Target, an HTH luxR-type domain-containing protein from Nocardioidaceae: MVDSGRTPAAAGGWDPSADDVRILQLLSEGHTTDVIARRVGLSERTVRRRLRTIADEIGVDSTIEAVVYAVRARLI

Starting antibody Fv: VH: QVQLQQSGPRLVRPSQTLSLTCAISGDSVSSLFIEWSWIRQSPSRGLEWLGRTLYFLGWYDDYAVSVKSRITVNPDTSRNQFTLQLNSVTPEDTALYYCARADISGRRGGQGFSYWGQGTLVTVSS VL: QSALTQPASVSGSPGQSITISCTGTSSDIGYYNYVSWYQQHPDKAPKVLLYEVSKRPSGVSSRFSGSKSGNTASLTISGLQAEDQADYHCSSLAIDLTEVFGGGTKLTVL

Co-folded model of the target and the binder:
């Protein structure tokens, strides 16, 4: 389904949180979720939940696809 | 410094495949966060982005809807170049073709198509 | 037809300011904030002036500024100079992650 109800936010179309962008950036650098959790001040369970939510929001099936999408969308 | 050198034919017959090559110096076609694109220009349509290839955990490409059924952009790491193939051309594909490089990293800066090849004028005519 | 609409021509006198608009659909220009502007002199490849709506690469004069509101981006050139006479193109990252361009604007400095 085309996201026809979505409007651009002040910072752009998809408006991920600062934590979400940081999580994706650290993942793209090859860090494990436990390292990412420590660096962003979240639990590892929370990081995994955020990654699932991010993947769902952009319409991809995996964490790797979410990272690739973030690169292609110029977020990281 | 990055330079892009284009090569390919200037005359292509209708229904044939247009093939152009962009050789890269000063960078690698597999550099992370770098988009390698083909863009064409004609008086009637102005600049028109055709497609890209990029490397990040594998090769990814995107193509303009108007040409998606006919286009392929292929990287060649061994020769450090990328190619355009546009199938089934018509006179409406007559244009000045450019290859271009953009850094697409959201965090580093230096974005936009900041490096362009010299351009190749391709005429599609009988 | 170009995905983004620009005026075909704009003119101004030396020292004046002018603005070039770039408008598209929400899918083409309203979804992301990745609008770029290019200057093109005759027989030359385009040169990037702005990226991410308003950011200037090193070496680009601060006379060039950019903004975006809704589905319309704008390039403003202040203190017009003769060498600003050129074609100007906008581009945007569309929702499907393709790039789209405007039809171009010829700026004449009178």
């Amino acid at each position: 389904m085309v996201d026809s109800g979505r409007t651009p936010a002040a910072a752009g179309g998809w408006d991920p949180s600062a934590d979400d962008v940081r999580i994706l950036q650290l993942l793209s650098e090859g860090h494990t979720t436990d390292v990412i959790a420590r660096r962003v001040g979240l639990s590892e369970r929370t990081v995994r939940r955020r990654l699932r939510t991010i993947a769902d929001e952009i319409g991809v099936d995996s964490t790797i696809e979410a990272v690739v999408y973030a690169v292609r969308a110029r977020l990281i | 410094q990055v330079q892009l050198q284009q090569s390919g034919p200037r005359l292509v017959r209708p229904s044939q495949t247009l093939s152009l090559t962009c050789a890269i110096s000063g960078d690698s076609v597999s550099s992370l966060f770098i988009e390698w694109s083909w863009i064409r220009q004609s008086p009637s349509r102005g600049l028109e982005w055709l497609g890209r290839t990029l490397y990040f955990l594998g090769w990814y490409d995107d193509y303009a809807v108007s040409v998606k059924s006919r286009i392929t952009v292929n990287p060649d790491t061994s020769r450090n170049q990328f190619t355009l193939q546009l199938n089934s051309v018509t006179p409406e594909d007559t244009a000045l073709y450019y290859c271009a490089r953009a850094d697409i990293s959201g965090r580093r800066g230096g974005q936009g198509f900041s490096y362009w090849g010299q351009g190749t004028l391709v005429t599609v005519s009988s | 037809q170009s995905a983004l609409t620009q005026p075909a021509s704009v003119s101004g006198s030396p020292g004046q300011s002018i603005t070039i608009s770039c408008t598209g659909t929400s899918s083409d220009i309203g979804y992301y904030n990745y609008v770029s502007w290019y200057q093109q002199h005759p027989d030359k490849a385009p040169k990037v002036l702005l990226y991410e709506v308003s950011k200037r690469p090193s070496g680009v004069s601060s006379r060039f500024s950019g903004s975006k509101s809704g589905n319309t981006a704008s390039l403003t050139i202040s203190g017009l100079q003769a060498e600003d006479q050129a074609d100007y193109h906008c581009s945007s990252l569309a929702i499907d992650l393709t790039e789209v361009f405007g039809g171009g604007t010829k700026l004449t400095v009178l």

The site combines a helical surface, including Val67, Val68, Tyr69, Val71, Arg72 and Ala73, with the target's tail (Arg74 to Ile76) and a loop around Gly13. Binder residues carry H: or L: for the heavy or light chain, target residues have no prefix, and numbering is sequential along each chain. At the start, CDR-H2 covers the valines, H:Asp62 pairs with Arg72, and H:Glu35 and L:Glu99 form salt bridges with Arg74.

Every structure and outcome here is computed, and none has been confirmed by experiment. Each round starts from the baseline, the best design so far.

## Round 1: L:Tyr31

L:Tyr31 to Leu replaces a CDR-L1 ring that rests on Gly13. The variant's predicted affinity probably stays level with the baseline, so Tyr is retained. Leu only grazes Gly12 and Gly13, suggesting that the ring's packing adds little at this stage.

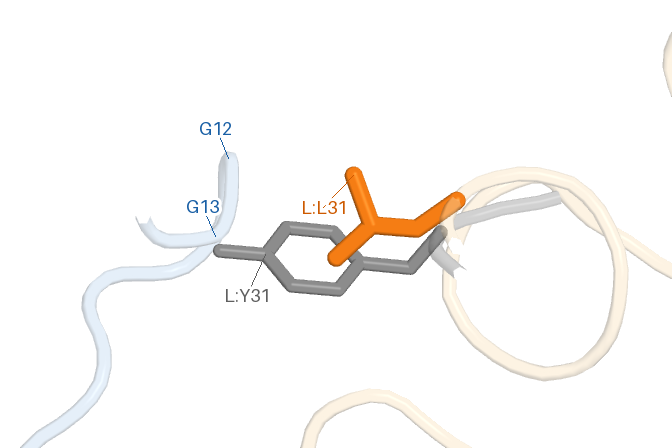
L:Tyr31 to Leu near Gly12 and Gly13, with the old binder laid onto the new pose, the old side chain gray, the new one orange and target residues blue. Dashes in these pictures mark polar contacts in a single prediction; a bond that most other predictions lack is treated as absent in the text.

## Round 2: H:Leu54

H:Leu54 to Asp puts a charge in CDR-H2, where Leu brushes Arg72. Affinity is estimated to be lower than the baseline's. No reliable pose emerges, but the cost of stripping water from Asp may outweigh any attraction to the arginine.

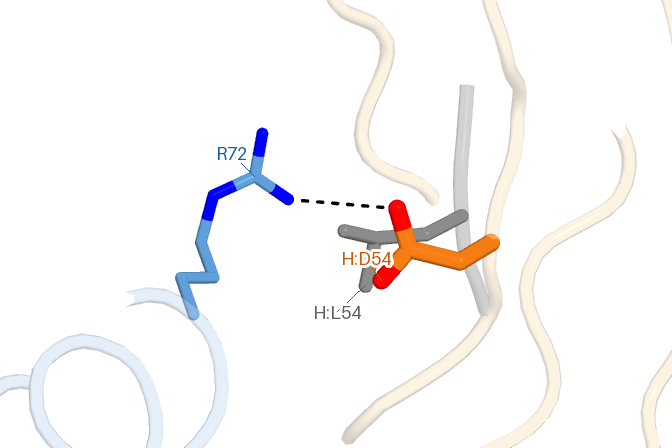
H:Leu54 to Asp beside Arg72.

## Round 3: H:Phe56, L:Asn33 and L:Leu97

The substitutions are H:Phe56 to Leu, L:Asn33 to Ser and L:Leu97 to Phe. H:Phe56 covers Ser28, Val67 and Val71, L:Asn33 has no stable contact, and L:Leu97 in CDR-L3 sits against Tyr69, Arg72 and Ala73. Binding is expected to decrease relative to the baseline. The variant cannot be placed confidently. Reshaping two packing residues may spoil the fit, though no single substitution can be blamed.

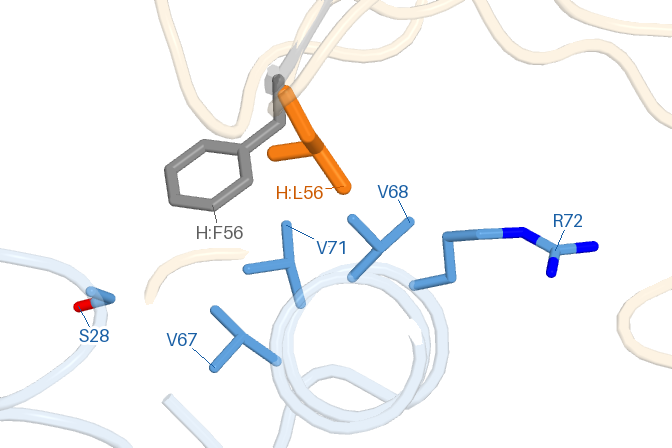
H:Phe56 to Leu near Ser28, Val67, Val68 and Val71, with the variant laid onto the earlier pose.

## Round 4: H:Gly106 and H:Arg107

H:Gly106 to Arg and H:Arg107 to Tyr alter CDR-H3. The glycine hydrogen-bonds to Ile76 backbone to backbone, while the old arginine skims Gln25 and Ile76. Predicted affinity probably rises above the baseline, and both substitutions are carried forward.

H:Arg106 keeps that bond, adds one to the Leu75 backbone and lies against Ile76. H:Tyr107 settles on Gln25 and Ile76. Elsewhere, H:Phe56 gains Val68 and L:Tyr34 loses its bond to the Arg74 backbone. The pair likely helps by covering more of the hydrophobic tail.

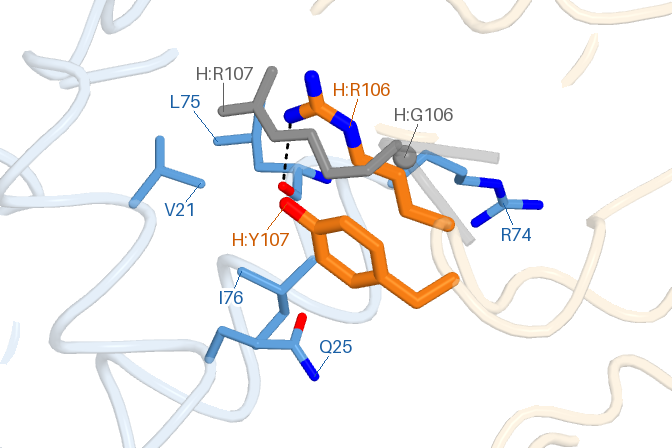
H:Gly106 to Arg and H:Arg107 to Tyr near Gln25, Leu75 and Ile76.

## Round 5: H:Ala102

H:Ala102 to Met lengthens a CDR-H3 residue with no consistent target contact. The estimated affinity is lower than the baseline's. Met just reaches Arg74, and L:Tyr34 regains its bond, but H:Arg106 loses its backbone pairing with Ile76. The added bulk may nudge the loop away from the tail.

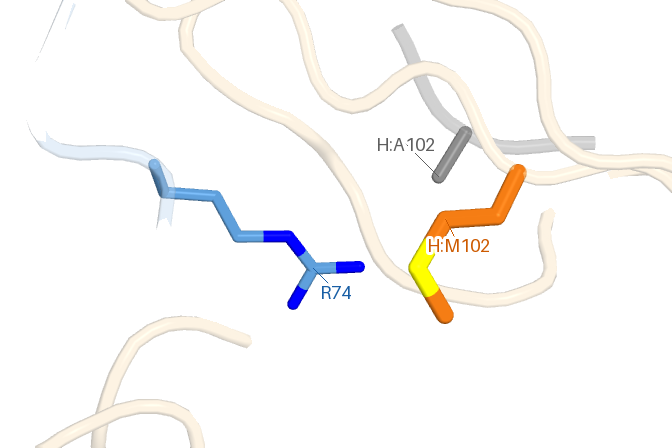
H:Ala102 to Met beside Arg74.

## Round 6: H:Ile104 and L:Tyr32

H:Ile104 to Gln comes with L:Tyr32 to Val. The isoleucine lies against Val71 and Arg74, and the tyrosine hydrogen-bonds to Tyr69 and touches Ala73. Binding is expected to weaken relative to the baseline. The pose is uncertain, and either a polar group beside Val71 or the missing ring could be responsible.

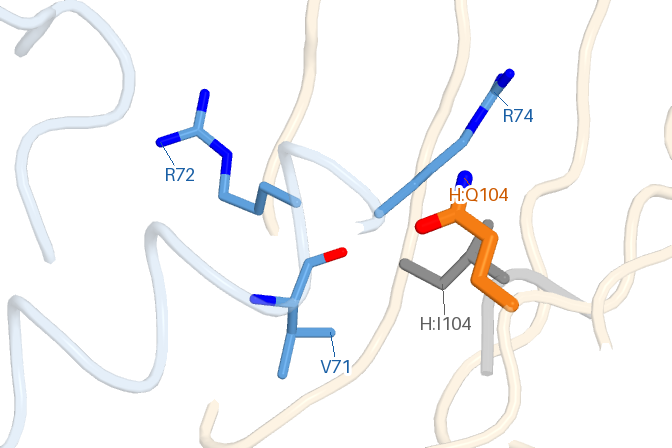
H:Ile104 to Gln near Val71, Arg72 and Arg74.

## Round 7: H:Phe33, H:Phe56 and L:Tyr32

This round combines H:Phe33 to Tyr, H:Phe56 to Tyr and L:Tyr32 to Arg. H:Phe33 in CDR-H1 touches Val71, H:Phe56 covers Val67, Val68 and Val71, and L:Tyr32 meets Tyr69 and Ala73. Modelled affinity probably climbs above the baseline, and all three are kept.

Both new tyrosines preserve the valine packing, while L:Arg32 only grazes Tyr69 and Ala73. The pose shifts and L:Tyr31 leaves Gly12. These contacts do not explain the gain.

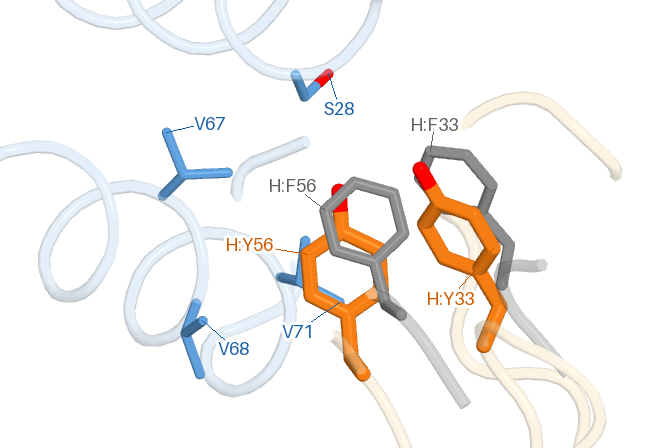
H:Phe56 to Tyr and H:Phe33 to Tyr near Ser28, Val67, Val68 and Val71.

## Round 8: H:Ala102 and L:Tyr34

H:Ala102 to Met returns alongside L:Tyr34 to Trp. The alanine has no stable contact, while the CDR-L1 tyrosine lies on Arg74 and bonds to its backbone. Affinity is estimated to be higher, and this variant becomes the baseline.

Trp still covers Arg74 but bonds to the Ala73 backbone, and Met brushes Arg74. H:Arg106 loses its backbone bond with Ile76, and L:Ile95 leaves Gly13. Since Met alone is unfavorable in round 5, the broader indole is a plausible source of the gain, but the baseline differs and Trp is never tested alone.

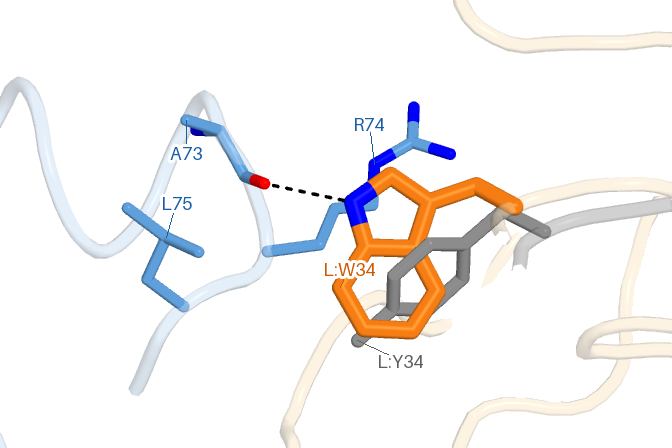
L:Tyr34 to Trp near Ala73, Arg74 and Leu75.

## Round 9: H:Leu54

H:Leu54 to Tyr enlarges a residue that now rests against Arg72. Binding is expected to decrease sharply from the baseline, and no dependable pose results. With Asp also unfavorable, the position seems to suit a nonpolar side chain of moderate size.

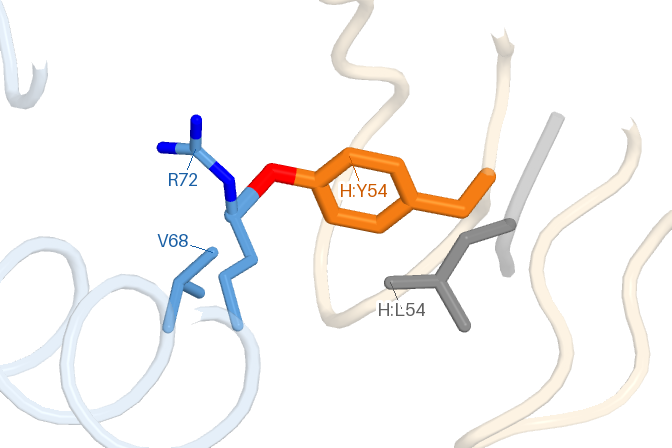
H:Leu54 to Tyr near Val68 and Arg72.

## Round 10: H:Arg106 and L:Glu99

H:Arg106 to Thr shortens a residue spanning Arg74, Leu75 and Ile76, and L:Glu99 to Gln neutralizes a salt-bridge partner of Arg74. Predicted affinity probably sinks below the baseline. Thr touches Arg74 and Ile76 and bonds to the Ile76 backbone, but misses Leu75. Gln hardly reaches Arg74, and L:Trp34 loses its Ala73 bond. The missing charge pair is a likely cause, though Thr may contribute.

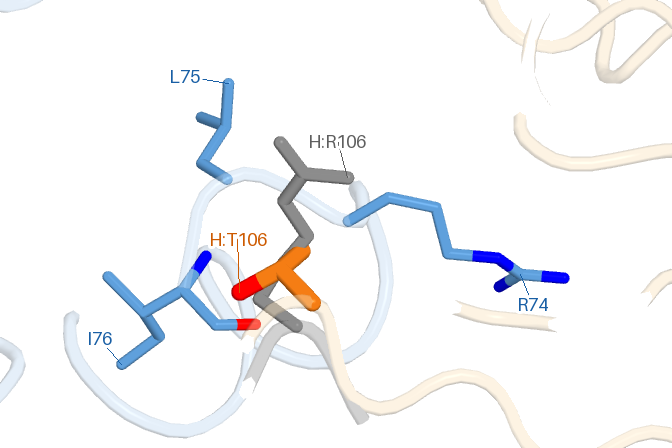
H:Arg106 to Thr near Arg74, Leu75 and Ile76.

## Round 11: H:Tyr60 and L:Trp34

H:Tyr60 to Trp accompanies L:Trp34 to Glu. The CDR-H2 tyrosine touches Met1, Val68 and Arg72, while L:Trp34 engages Ala73 and Arg74. Estimated affinity is close to that of the baseline, which stands.

H:Trp60 keeps Val68 and Arg72 and reaches Val2, Asp3 and Ser4. L:Glu34 touches Arg74 but lacks the Ala73 bond, while L:Tyr31 bonds to the Asp15 backbone and L:Ile95 regains Gly13. Gains and losses may cancel.

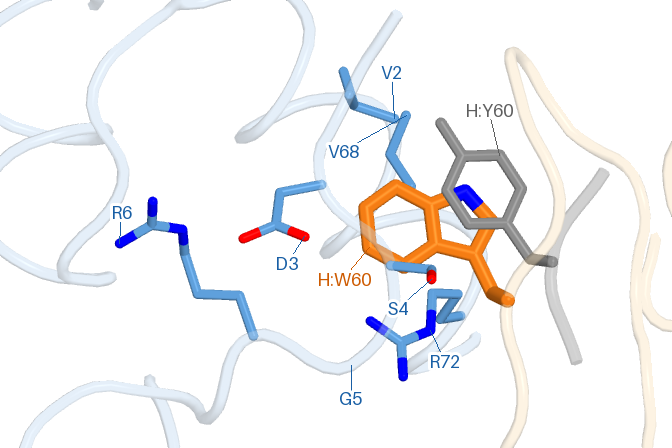
H:Tyr60 to Trp near Val2, Asp3, Ser4, Val68 and Arg72.

## Round 12: L:Tyr31, L:Arg32 and L:Leu97

L:Tyr31 to Ser, L:Arg32 to Gln and L:Leu97 to Ala all shorten side chains. The tyrosine bonds to the Trp14 backbone, the arginine bonds to the Gly12 backbone, and the leucine sits against Tyr69, Arg72 and Ala73. Binding is expected to fall far below the baseline.

Ser loses steady contact, Gln skims Ala11 and Gly12, and Ala only grazes Ala11. L:Trp34 and L:Leu93 also lose contacts with Ala73. Together, the shorter residues appear to loosen the light chain from both loop and helix.

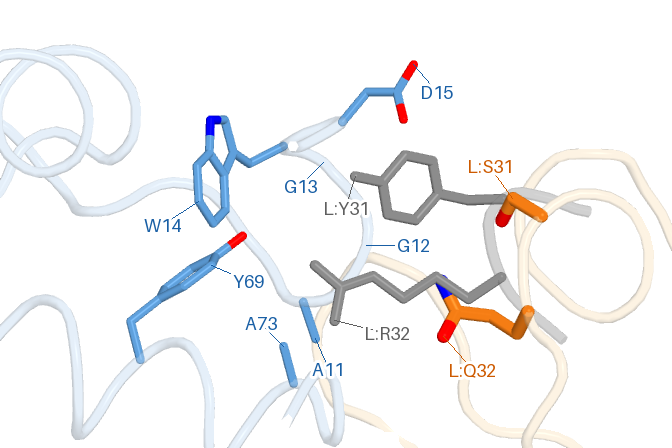
L:Arg32 to Gln and L:Tyr31 to Ser near Ala11, Gly12, Gly13 and Trp14.

## Round 13: H:Tyr56

H:Tyr56 to Asp replaces the ring over Val67, Val68 and Val71. Predicted affinity probably drops far below the baseline. The pose is unresolved, but a short carboxylate would likely cover the valines poorly, and they offer its charge no partner.

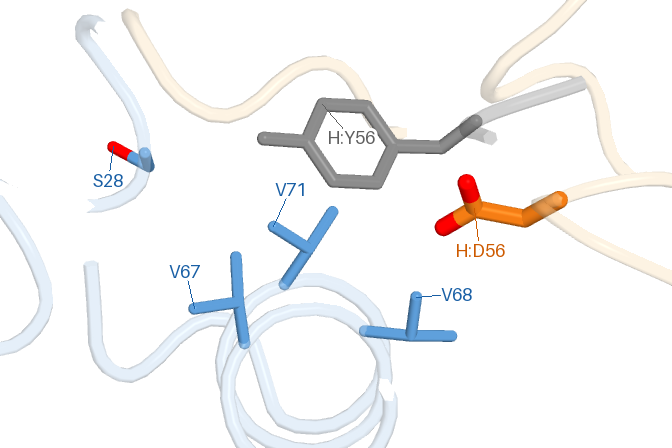
H:Tyr56 to Asp near Ser28, Val67, Val68 and Val71.

## Round 14: L:Leu97

L:Leu97 to Asp puts an acid where Leu meets Tyr69, Arg72 and Ala73. Affinity is estimated to be much lower than the baseline's. Asp forms a salt bridge with Arg72, but the packing disappears. The charge pair apparently cannot repay the lost nonpolar contact.

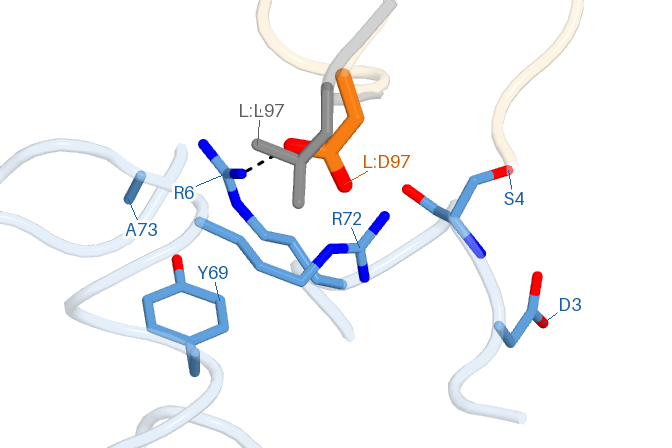
L:Leu97 to Asp near Tyr69, Arg72 and Ala73.

## Round 15: L:Leu93

L:Leu93 to Gln changes a CDR-L3 residue lying against Ala73 and Arg74. Binding is expected to increase relative to the baseline, and Gln is adopted.

It stays against Arg74 and hydrogen-bonds to the Arg72 backbone. H:Met102 now packs against Arg74, and L:Ile95 against Gly13. Carbonyls at the end of a helix often lack partners, which may be why an amide suits this spot.

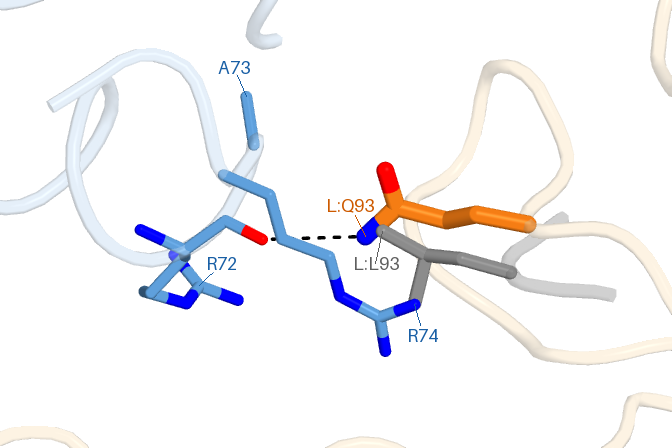
L:Leu93 to Gln near Arg72, Ala73 and Arg74.

## Round 16: H:Tyr60

H:Tyr60 to Asn removes a ring touching Val68 and Arg72. Modelled affinity probably holds level with the baseline, so Tyr stays. Asn retains only Arg72, suggesting that this position's contact with Val68 is dispensable.

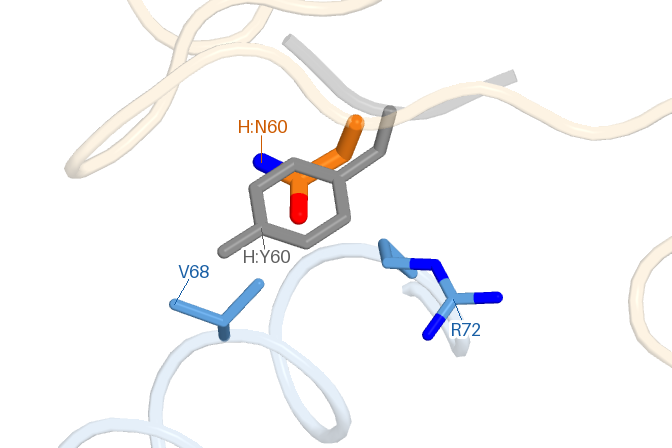
H:Tyr60 to Asn near Val68 and Arg72.

## Round 17: H:Tyr60 and L:Leu97

H:Tyr60 to Glu and L:Leu97 to Tyr change two neighbors of Arg72, the first also touching Val68 and the second Tyr69 and Ala73. Estimated affinity is far lower than the baseline's, with no trustworthy pose. As in round 3, a ring may be too bulky in place of L:Leu97, but neither round isolates it.

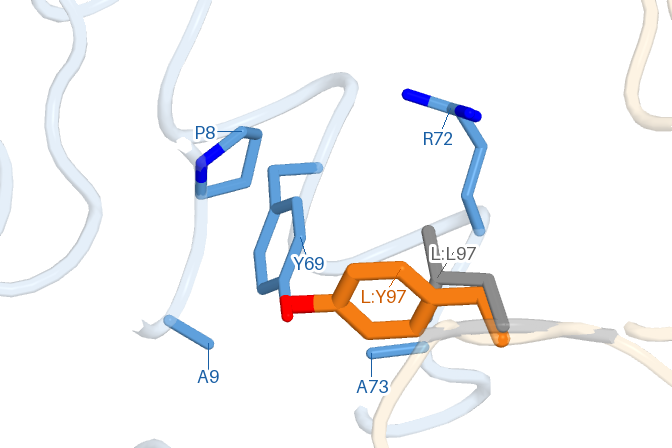
L:Leu97 to Tyr near Tyr69, Arg72 and Ala73, with the variant laid onto the earlier pose.

## Round 18: H:Ile104 and L:Tyr31

H:Ile104 to Pro joins L:Tyr31 to Phe. The isoleucine contacts Val71 and Arg74, while the tyrosine rests on Gly13 and bonds to the Trp14 backbone. Binding is expected to decline from the baseline.

Pro makes no lasting contact, and Phe touches Gly13 and Trp14 without the bond. In the shifted pose, H:Arg52 bonds to the Arg72 backbone but nears its like charge, and H:Leu54 meets Val71. H:Leu57 leaves Val68, and H:Arg106 leaves Arg74 and Leu75. Proline may distort CDR-H3, although the lost hydroxyl could also matter.

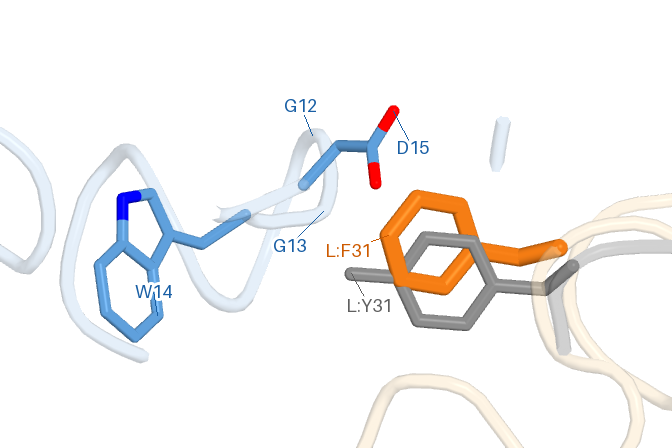
L:Tyr31 to Phe near Gly12, Gly13, Trp14 and Asp15.

## The resulting design

The best design overall comes from round 15: VH: QVQLQQSGPRLVRPSQTLSLTCAISGDSVSSLYIEWSWIRQSPSRGLEWLGRTLYYLGWYDDYAVSVKSRITVNPDTSRNQFTLQLNSVTPEDTALYYCARMDISRYRGGQGFSYWGQGTLVTVSS VL: QSALTQPASVSGSPGQSITISCTGTSSDIGYRNWVSWYQQHPDKAPKVLLYEVSKRPSGVSSRFSGSKSGNTASLTISGLQAEDQADYHCSSQAIDLTEVFGGGTKLTVL

It carries the substitutions of rounds 4, 7, 8 and 15. Its predicted binding is far better than that of the starting design, with moderate confidence in the interface.

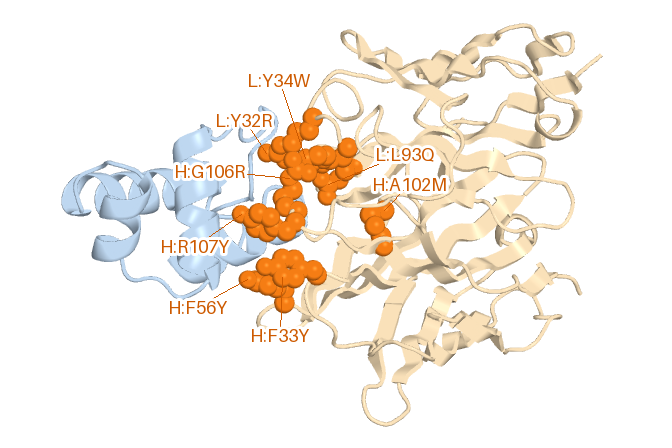
The final complex, with the target pale blue, the binder pale orange and side chains that differ from the start as orange spheres.

## What the target wants

The predictions favor nonpolar cover on the helix: an aromatic ring like H:Tyr56 over the valines, and medium aliphatic side chains at H:Leu54, L:Leu97 and probably H:Ile104. Around Arg74 and the tail, they favor side chains that combine packing with backbone hydrogen bonds, most clearly L:Gln93. L:Trp34, the large H:Arg106 and H:Tyr107 pair and the acidic L:Glu99 have support only from combined substitutions. The salt bridges of H:Glu35 and H:Asp62 persist but are untested, while H:Tyr60 and L:Tyr31 tolerate some change.

The predictions argue against Asp in place of H:Leu54, H:Tyr56 or L:Leu97, even with a target arginine nearby, and against Tyr in place of H:Leu54. More tentatively, they discourage swapping L:Leu97 for a ring, replacing H:Ile104 with Gln or Pro, and shortening several light-chain contact residues at once.